The binder covers a largely hydrophobic surface on an RmlD-like substrate binding domain-containing protein from Methylophilaceae, where a helix lies beside a beta strand and the N-terminal loop. The binder is a nanobody, and it starts with CDR2 against the helix and CDR3 along the strand.

Target: MKLDHFKHLFFVSSTRVYGQKTTKILSELDIAEPSDYGGEALMEAETVARQLKDKATILRLSGIYGPNRKRMIQLAQSNPGNWPATNNWSNRIHEEDAARFIVFLMKRIMMNESIEPLYLVTDGVPTKQYDVLTWIRNRLQLTTDTIELPILESGKQLQSVLLNQTGFVLKYPDFTYGYEAIID

Starting nanobody: QVQLVESGGGLVQAGGSLRLSCAASGYISDISTLGWFRQAPGKEREGVAAMLVLFSFPLYADSVKGRFTISRDKGKNTVYLQMDSLKPEDTATYYCAAASGIIILDFYDQWGQGTQVTVSS

Backbone model:
Amino acid sequence: MKLDHFKHLFFVSSTRVYGQKTTKILSELDIAEPSDYGGEALMEAETVARQLKDKATILRLSGIYGPNRKRMIQLAQSNPGNWPATNNWSNRIHEEDAARFIVFLMKRIMMNESIEPLYLVTDGVPTKQYDVLTWIRNRLQLTTDTIELPILESGKQLQSVLLNQTGFVLKYPDFTYGYEAIID
Amino acid sequence: QVQLVESGGGLVQAGGSLRLSCAASGYISDISTLGWFRQAPGKEREGVAAMLVLFSFPLYADSVKGRFTISRDKGKNTVYLQMDSLKPEDTATYYCAAASGIIILDFYDQWGQGTQVTVSS
């Protein structure tokens, strides 16, 4: 790979730009409606990056996890009484797959193949926070008998429509694959 | 502003090893990519290895894959290039470079002074 001859910007944005309250599954095809200062700032930065037109790609990443981001494992090991007060939908992407997707796009550009200006980078398996934490806790052989699910549920569910259309294959297609690789 | 200082170059026999270091100082919180480049006399500068910092993900030129390893010490803000199985063709001045802010793989805006690596046959 010729690292010094590649002229393309990958702007790492966030699914935080999707601030709308909805039960609809959202994707790259939906208008992002940020609802906080961070989401609004990211949308402004995306607009600046798009001024490079075909030399820039926006990547909206969902929650990054992996060997260098073990917060959910630490939370699962903690007292369940200290877990989040709501059982929200959560979305994630393994850190290796996020990097691998960037490399995949780089290779397509170098082969003069078209790419989209925007991708939602998520594994496409929205999962409620407590289901993820309970699964991890079971894998660590810690008790789950006293875990009470919070009544209020919210959060957004995301799909990676354009990413999937590229034929890119996730190494970690859902959180169970990713966390199994970290835990063992 | 980021300052980059390379060290670890020298003369080594073919088949030997060297470890280059690049210490970063200044406003390092914005670094998105750290890379190693090299330039042999009469040749164009070429990328050797890079680290996508956000993902702790290494990239390698095909000519060094399997022989060179990029790594990072988060505590010291230092990136390393371990060079094994060195060949005379690896003789060059090696430069450390950084890209800030957005992930930009070809817009390195901070460069070190370079360190010489000479591989004798």
């Amino acid at each position: 790979m010729k690292l010094d001859h590649f002229k393309h910007l990958f702007f790492v944005s966030s699914t935080r730009v999707y601030g709308q309250k909805t039960t609809k599954i959202l994707s790259e095809l939906d208008i992002a409606e940020p609802s906080d200062y961070g989401g609004e700032a990211l949308m402004e930065a995306e607009t600046v990056a798009r001024q490079l037109k075909d030399k820039a790609t926006i990547l909206r990443l969902s929650g990054i996890y992996g060997p260098n981001r073990k917060r959910m494992i630490q939370l699962a090991q903690s007292n369940p009484g200290n877990w989040p007060a709501t059982n929200n939908w959560s979305n994630r992407i393994h850190e290796e797959d996020a990097a691998r997707f960037i490399v995949f796009l780089m290779k397509r550009i170098m082969m003069n193949e078209s790419i989209e200006p925007l991708y939602l980078v998520t594994d496409g398996v929205p999962t409620k926070q407590y289901d993820v934490l309970t699964w991890i806790r079971n894998r660590l052989q810690l008790t789950t008998d006293t875990i009470e699910l919070p009544i209020l549920e919210s959060g957004k569910q995301l799909q990676s429509v354009l990413l999937n259309q590229t034929g890119f294959v996730l190494k970690y297609p859902d959180f169970t694959y990713g966390y199994e690789a970290i835990i063992d | 502003q980021v300052q980059l200082v390379e060290s670890g170059g020298g003369l080594v026999q073919a088949g030997g090893s060297l470890r280059l270091s690049c210490a970063a100082s200044g406003y390092i919180s914005d670094i998105s990519t750290l890379g190693w480049f090299r330039q042999a006399p009469g040749k164009e500068r070429e990328g050797v290895a890079a680290m996508l910092v956000l993902f702790s993900f290494p990239l390698y030129a095909d000519s060094v894959k399997g022989r060179f390893t990029i790594s990072r010490d988060k505590g010291k803000n230092t990136v390393y290039l371990q060079m094994d199985s060195l060949k005379p063709e690896d003789t060059a001045t090696y430069y450390c470079a950084a890209a800030s802010g957005i992930i930009i793989l070809d817009f390195y805006d901070q460069w070190g002074q370079g360190t010489q690596v000479t591989v004798s046959s």

Nobody has measured binding here: every structure and outcome is a computed prediction. Each candidate is built on the best design so far, called the parent, and compared with it. Substitutions are always in the binder, and numbering runs sequentially along each chain, not by an antibody scheme.

The first candidate changes L to Q at position 52, F to M at 55 and L to F at 105. L52 grazes target A99, F55 nestles among target L61, A98, A99 and I102, and L105 meets target M106. In a word, the prediction is worse, and by a lot. No reliable pose emerges, so blame is hard to assign.

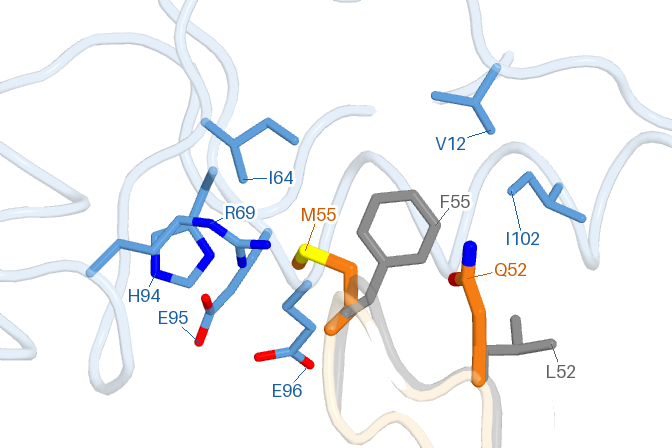
Substitutions at 52 and 55 overlaid on the parent's pose, with old side chains gray, new ones orange and target residues, including I64, E95 and I102, blue. Only one of the repeated predictions is pictured each time, with dashes for its possible hydrogen bonds; the discussion ignores those that don't recur across predictions.

Next come S to F at position 56 and F to I at 57. S56 brushes target N68, while F57 rests on target A99 and R100. My note on this prediction: probably a much worse binder. The model cannot place it with confidence; added bulk or the lost ring could be responsible.

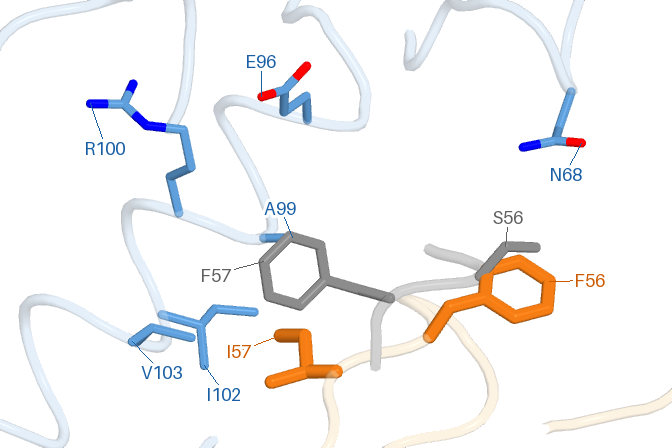
Substitutions at 56 and 57, near target N68, A99 and R100.

Another candidate pairs F to W at position 55 with I to D at 104, altering the ring against the helix and a contact with target L9. Per the model, this probably impairs recognition severely. The pose is uncertain, though a charge beside leucine is plausibly costly.

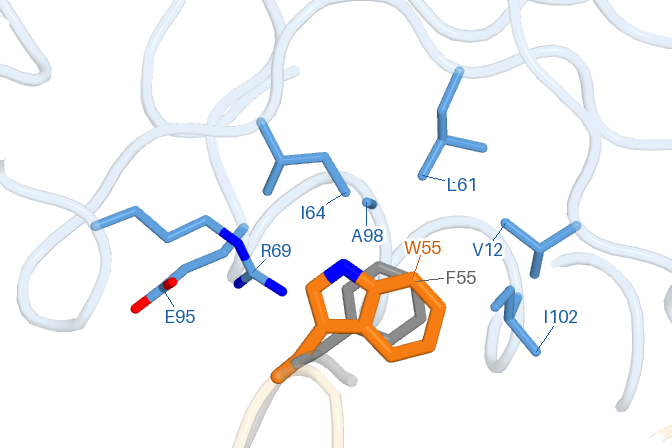
F to W at 55, overlaid on the parent's pose near target L61, A98 and I102.

L to Y at position 54 comes with F to Y at 55. L54 touches target V12 and I64 and makes a backbone hydrogen bond to target R69. Our model estimates greatly diminished binding and finds no convincing pose. Perhaps the larger, more polar side chains do not fit.

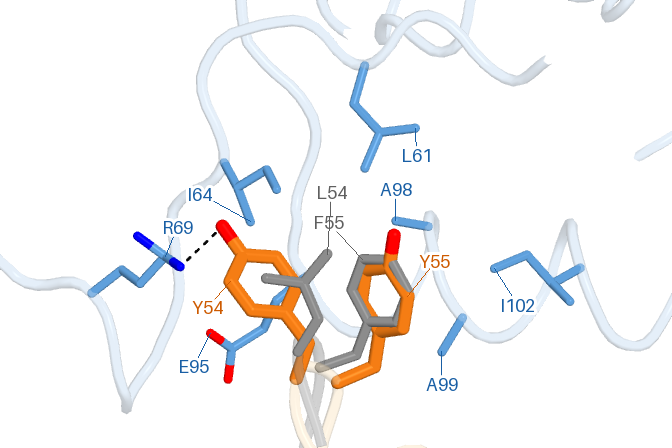
Tyrosine substitutions at 54 and 55, near target L61, I64 and R69.

Now take F to V at position 55 with I to F at 103. I103 touches target V12 and pairs its backbone with target F10. The short version of the forecast: far worse. Without a dependable pose, I can only suspect that valine underfills the ring's space.

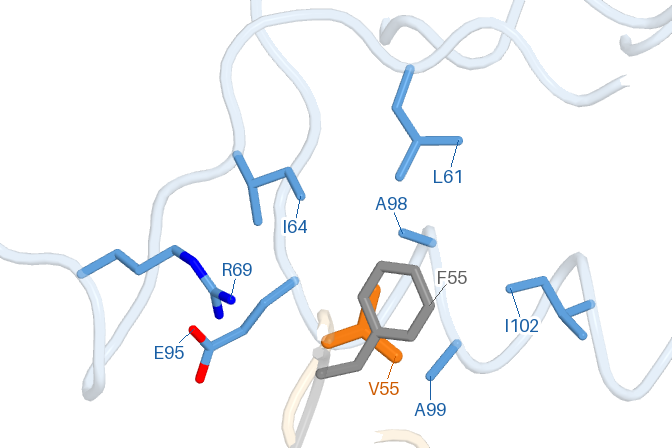
F to V at 55, near target L61, A98 and A99.

The next substitutions are F to Y at position 57, which lies on target A99 and R100, and L to A at 105, which lies on target M106. I'd annotate the prediction as probably a better binder, and this becomes the parent. Y57 keeps the ring's contacts, while A105 only skims target L3, F6 and K7. CDR3 slides, so binder I102 takes over the backbone bond to target F10 and binder I103 moves onto target L9. A smaller residue at 105 may permit this new register, though neither substitution is tested alone.

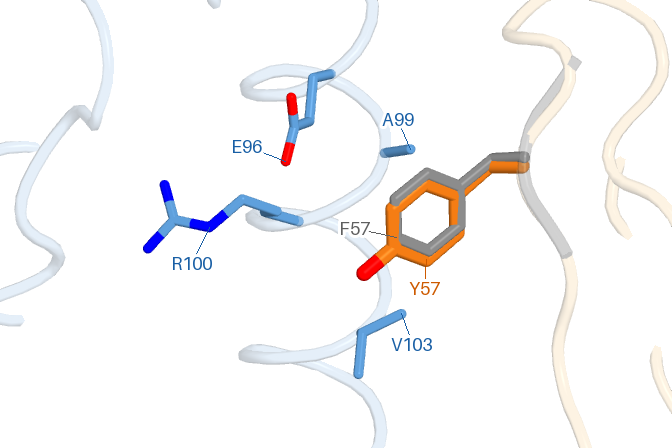
F to Y at 57, near target E96, A99 and R100.

On this parent come Y to V at position 57, A to P at 99 and I to F at 102. Y57 sits on the helix, binder A99 has no steady partner, and binder I102 touches target F10, V12 and I102. According to the model, recognition probably suffers badly. No trustworthy pose is available to explain why.

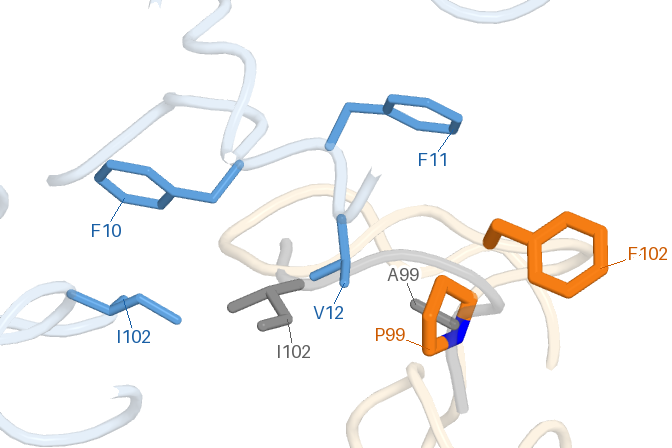
Substitutions at 99 and 102, overlaid on the parent's pose near target F10 and V12.

F to V at position 55 returns with D to E at 106. F55 now also reaches target E95, and D106 forms a salt bridge with target K7. Estimated binding drops steeply, with no settled pose. Glutamate preserves the charge, so the missing ring or the longer acid may be at fault.

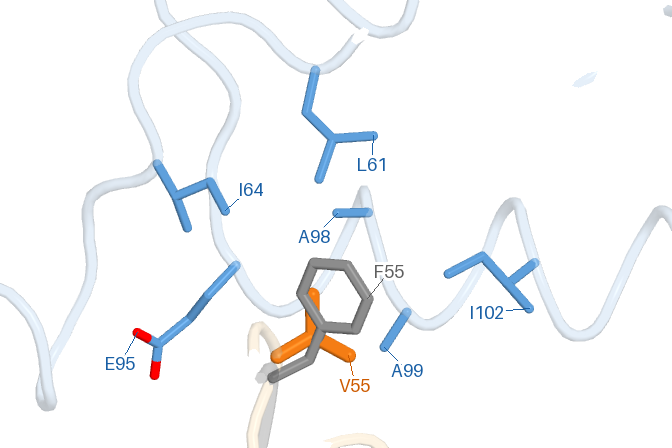
F to V at 55, near target L61, E95 and I102.

Then F to I at position 55, in its hollow beside the helix, joins A to S at 105, at the edge of the target's N-terminal loop. Summed up, the prediction is much worse. Placement is unreliable, but a branched side chain may be a poor stand-in for a flat ring.

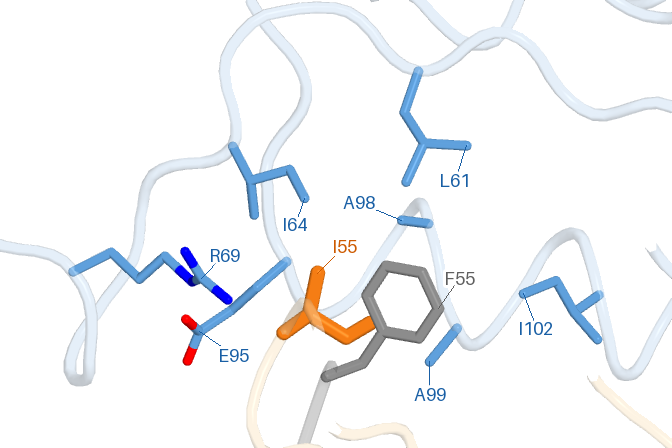
F to I at 55, near target L61, A98 and I102.

Consider A to G at position 105 with F to Y at 107. A105 skims the N-terminal loop, and F107 leans on the target's L52. This prediction earns the note "probably a far better binder", and both substitutions carry forward. The pose shifts: Y107 settles on target D4 and F6, while G105 grazes target H5. Binder I104 gains a backbone bond to target K7 and contact with target I109, although binder D62 loses its bond to target M1. Glycine's flexibility and tyrosine's polar tip may together suit this loop.

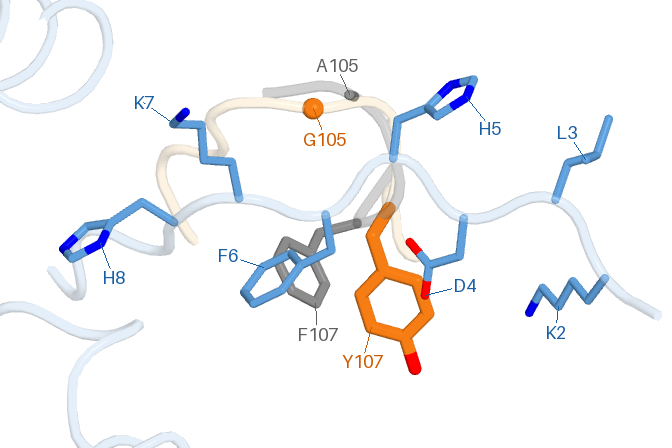
Substitutions at 105 and 107, near target D4, H5 and F6.

The following candidate has I to F at position 102, on the target's strand, and Y to F at 107, against target D4 and F6. Per the model, recognition is probably much poorer. F102 keeps the same partners, but the pose moves, F107 has no steady contact, and I104 loses its bond to target K7. The hydroxyl may matter, though bulk at 102 could also displace CDR3.

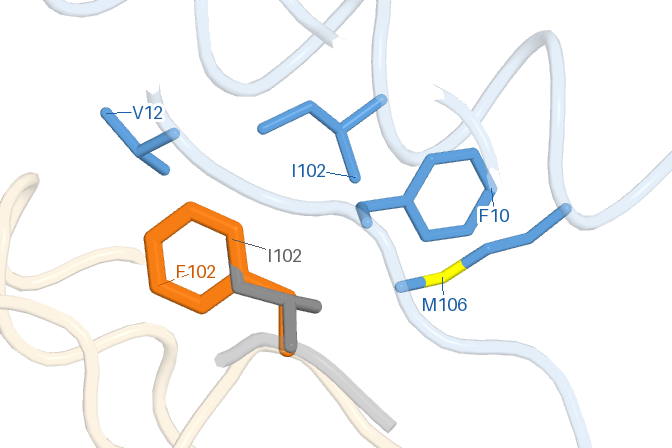
I to F at 102, near target F10, V12 and I102.

I to P at position 102 accompanies I to V at 104. Both isoleucines make backbone bonds, the former to target F10 and the latter to target K7 and H8. Our model estimates weaker binding. In a shifted pose, both new residues simply touch target L9. Proline lacks an amide hydrogen, which may help undo the pairing.

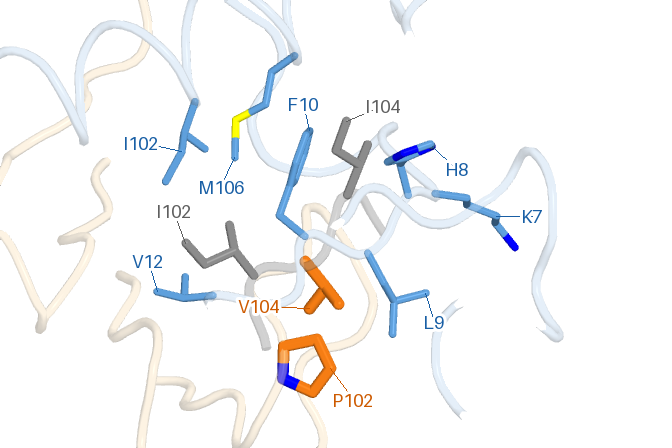
Substitutions at 102 and 104, near target H8, L9 and F10.

Next are I to L at position 103, which rests on target F6 and L9, and G to N at 105, beside target H5. My one word for the prediction is worse. L103 makes only glancing contact, N105 meets target D4, and binder I102 lets go of target F10 as the pose changes. Either substitution might disturb the loop's shape.

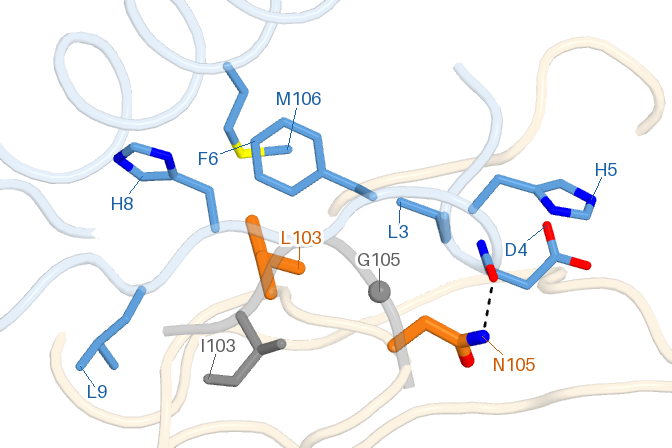
Substitutions at 103 and 105, near target D4, F6 and L9.

Back in CDR2, L to Q at position 54, which contacts target V12 and R69, joins F to Y at 55, against the helix. The prediction reads as probably a much worse binder. Q54 adds a hydrogen bond to R69 but leaves V12, and Y55 keeps the ring's neighbors. The contacts hardly explain so large a drop; burying polar groups might.

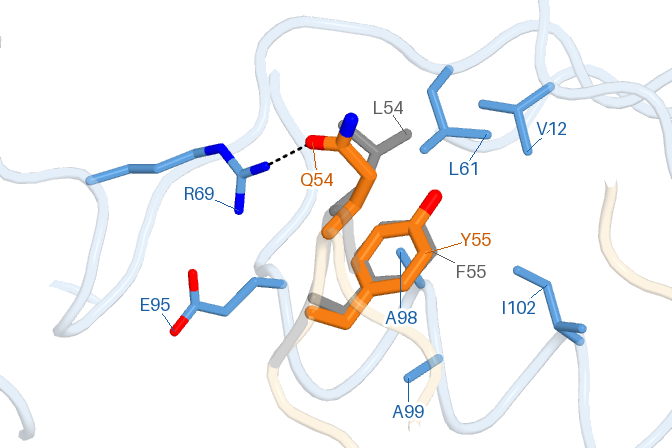
Substitutions at 54 and 55, near target V12, L61 and R69.

Another candidate combines S to A at position 32, I to F at 103 and I to A at 104. S32 has no steady target contact, I103 touches target F6 and L9, and I104 spans target K7, H8, F10, M106 and I109. The model says recognition probably improves, making this the parent. F103 adds target M1 to its contacts, A104 retains M106, I109 and the backbone bond to H8, and A32 stays unengaged. The ring may cover the N-terminal patch more fully, but the credit cannot be divided.

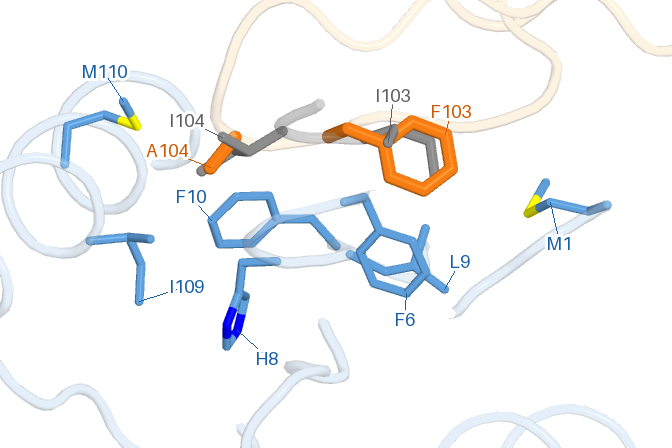
Substitutions at 103 and 104, near target M1, F6, H8 and I109.

F to W at position 55, beside the helix, is now paired with F to I at 103, on target M1, F6 and L9. Our model estimates a large loss of binding. W55 keeps the same neighbors, but binder L54 loses its bond to target R69, and I103 holds only F6. Crowding in CDR2 and thinner CDR3 contact may both contribute.

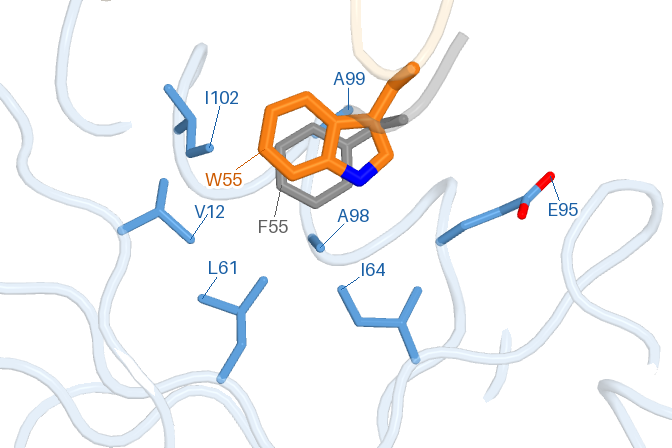
F to W at 55, near target L61, E95 and A98.

Y to I at position 57 arrives with I to F at 102. Y57 now covers target E96, A99, R100 and V103, while binder I102 touches target F10 and I102. Put briefly, the prediction is far worse. The pose is unresolved, so a shape mismatch at either site is only a guess.

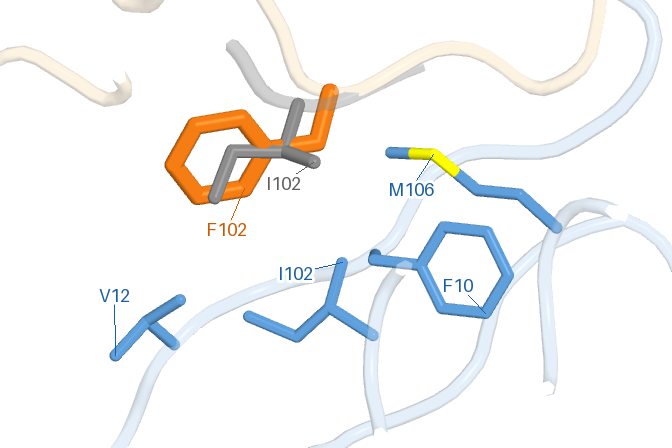
I to F at 102, near target F10, V12 and M106.

F to D at position 55 and Y to G at 57 replace both rings on the helix around target A99. I'd label this prediction probably a far worse binder. No credible pose appears, plausibly because aspartate puts charge in a hydrophobic hollow and glycine offers no side chain.

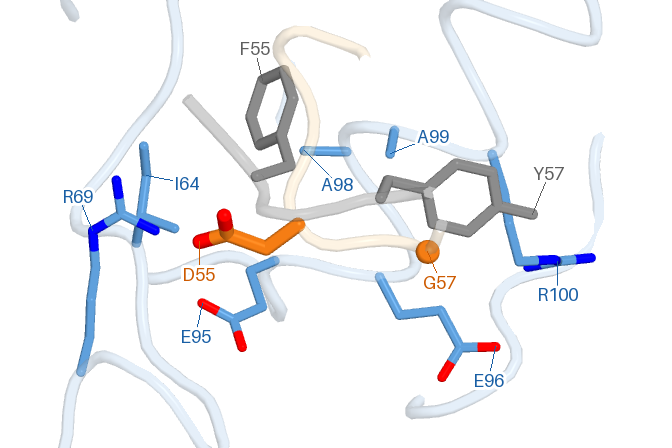
Substitutions at 55 and 57, overlaid on the parent's pose near target E95, A99 and R100.

The best design therefore carries S to A at position 32, F to Y at 57, I to F at 103, I to A at 104, L to G at 105 and F to Y at 107. It is predicted to be far better than the start, with a confidently modelled interface.

Final nanobody: QVQLVESGGGLVQAGGSLRLSCAASGYISDIATLGWFRQAPGKEREGVAAMLVLFSYPLYADSVKGRFTISRDKGKNTVYLQMDSLKPEDTATYYCAAASGIFAGDYYDQWGQGTQVTVSS

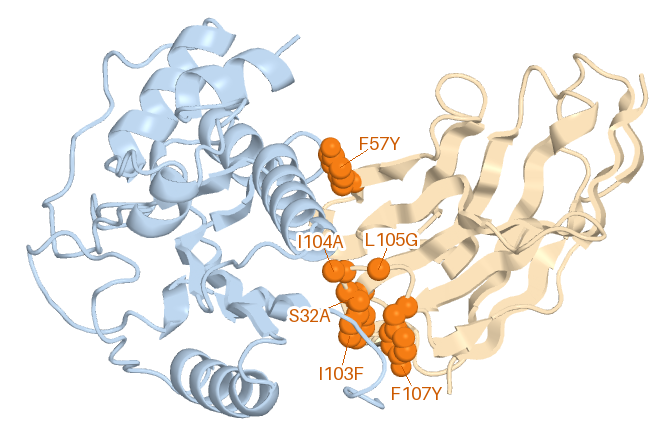
The final complex, with the target pale blue, the binder pale orange and side chains that differ from the start as orange spheres.

Against this target's helix, the predictions favor aromatic rings in CDR2: phenylalanine at 55, among target L61, A98, A99 and I102, and tyrosine at 57, across target A99 and R100. Leucines at 52, 54 and 59 support them, with 54 making a backbone bond to target R69. Every candidate that replaces F55 fares far worse, though each also carries another substitution.

Along the strand, they favor a CDR3 that pairs backbone to backbone, with isoleucine at 102 opposite target F10 and a nonpolar residue at 104, where alanine suffices, opposite target H8. The N-terminal loop appears to suit phenylalanine at 103 and tyrosine at 107, with glycine at 105 between them. As far as combined substitutions can show, the things to avoid are resizing F55 or making it polar, removing the ring at 57, phenylalanine or proline at 102, and a negative charge at 104.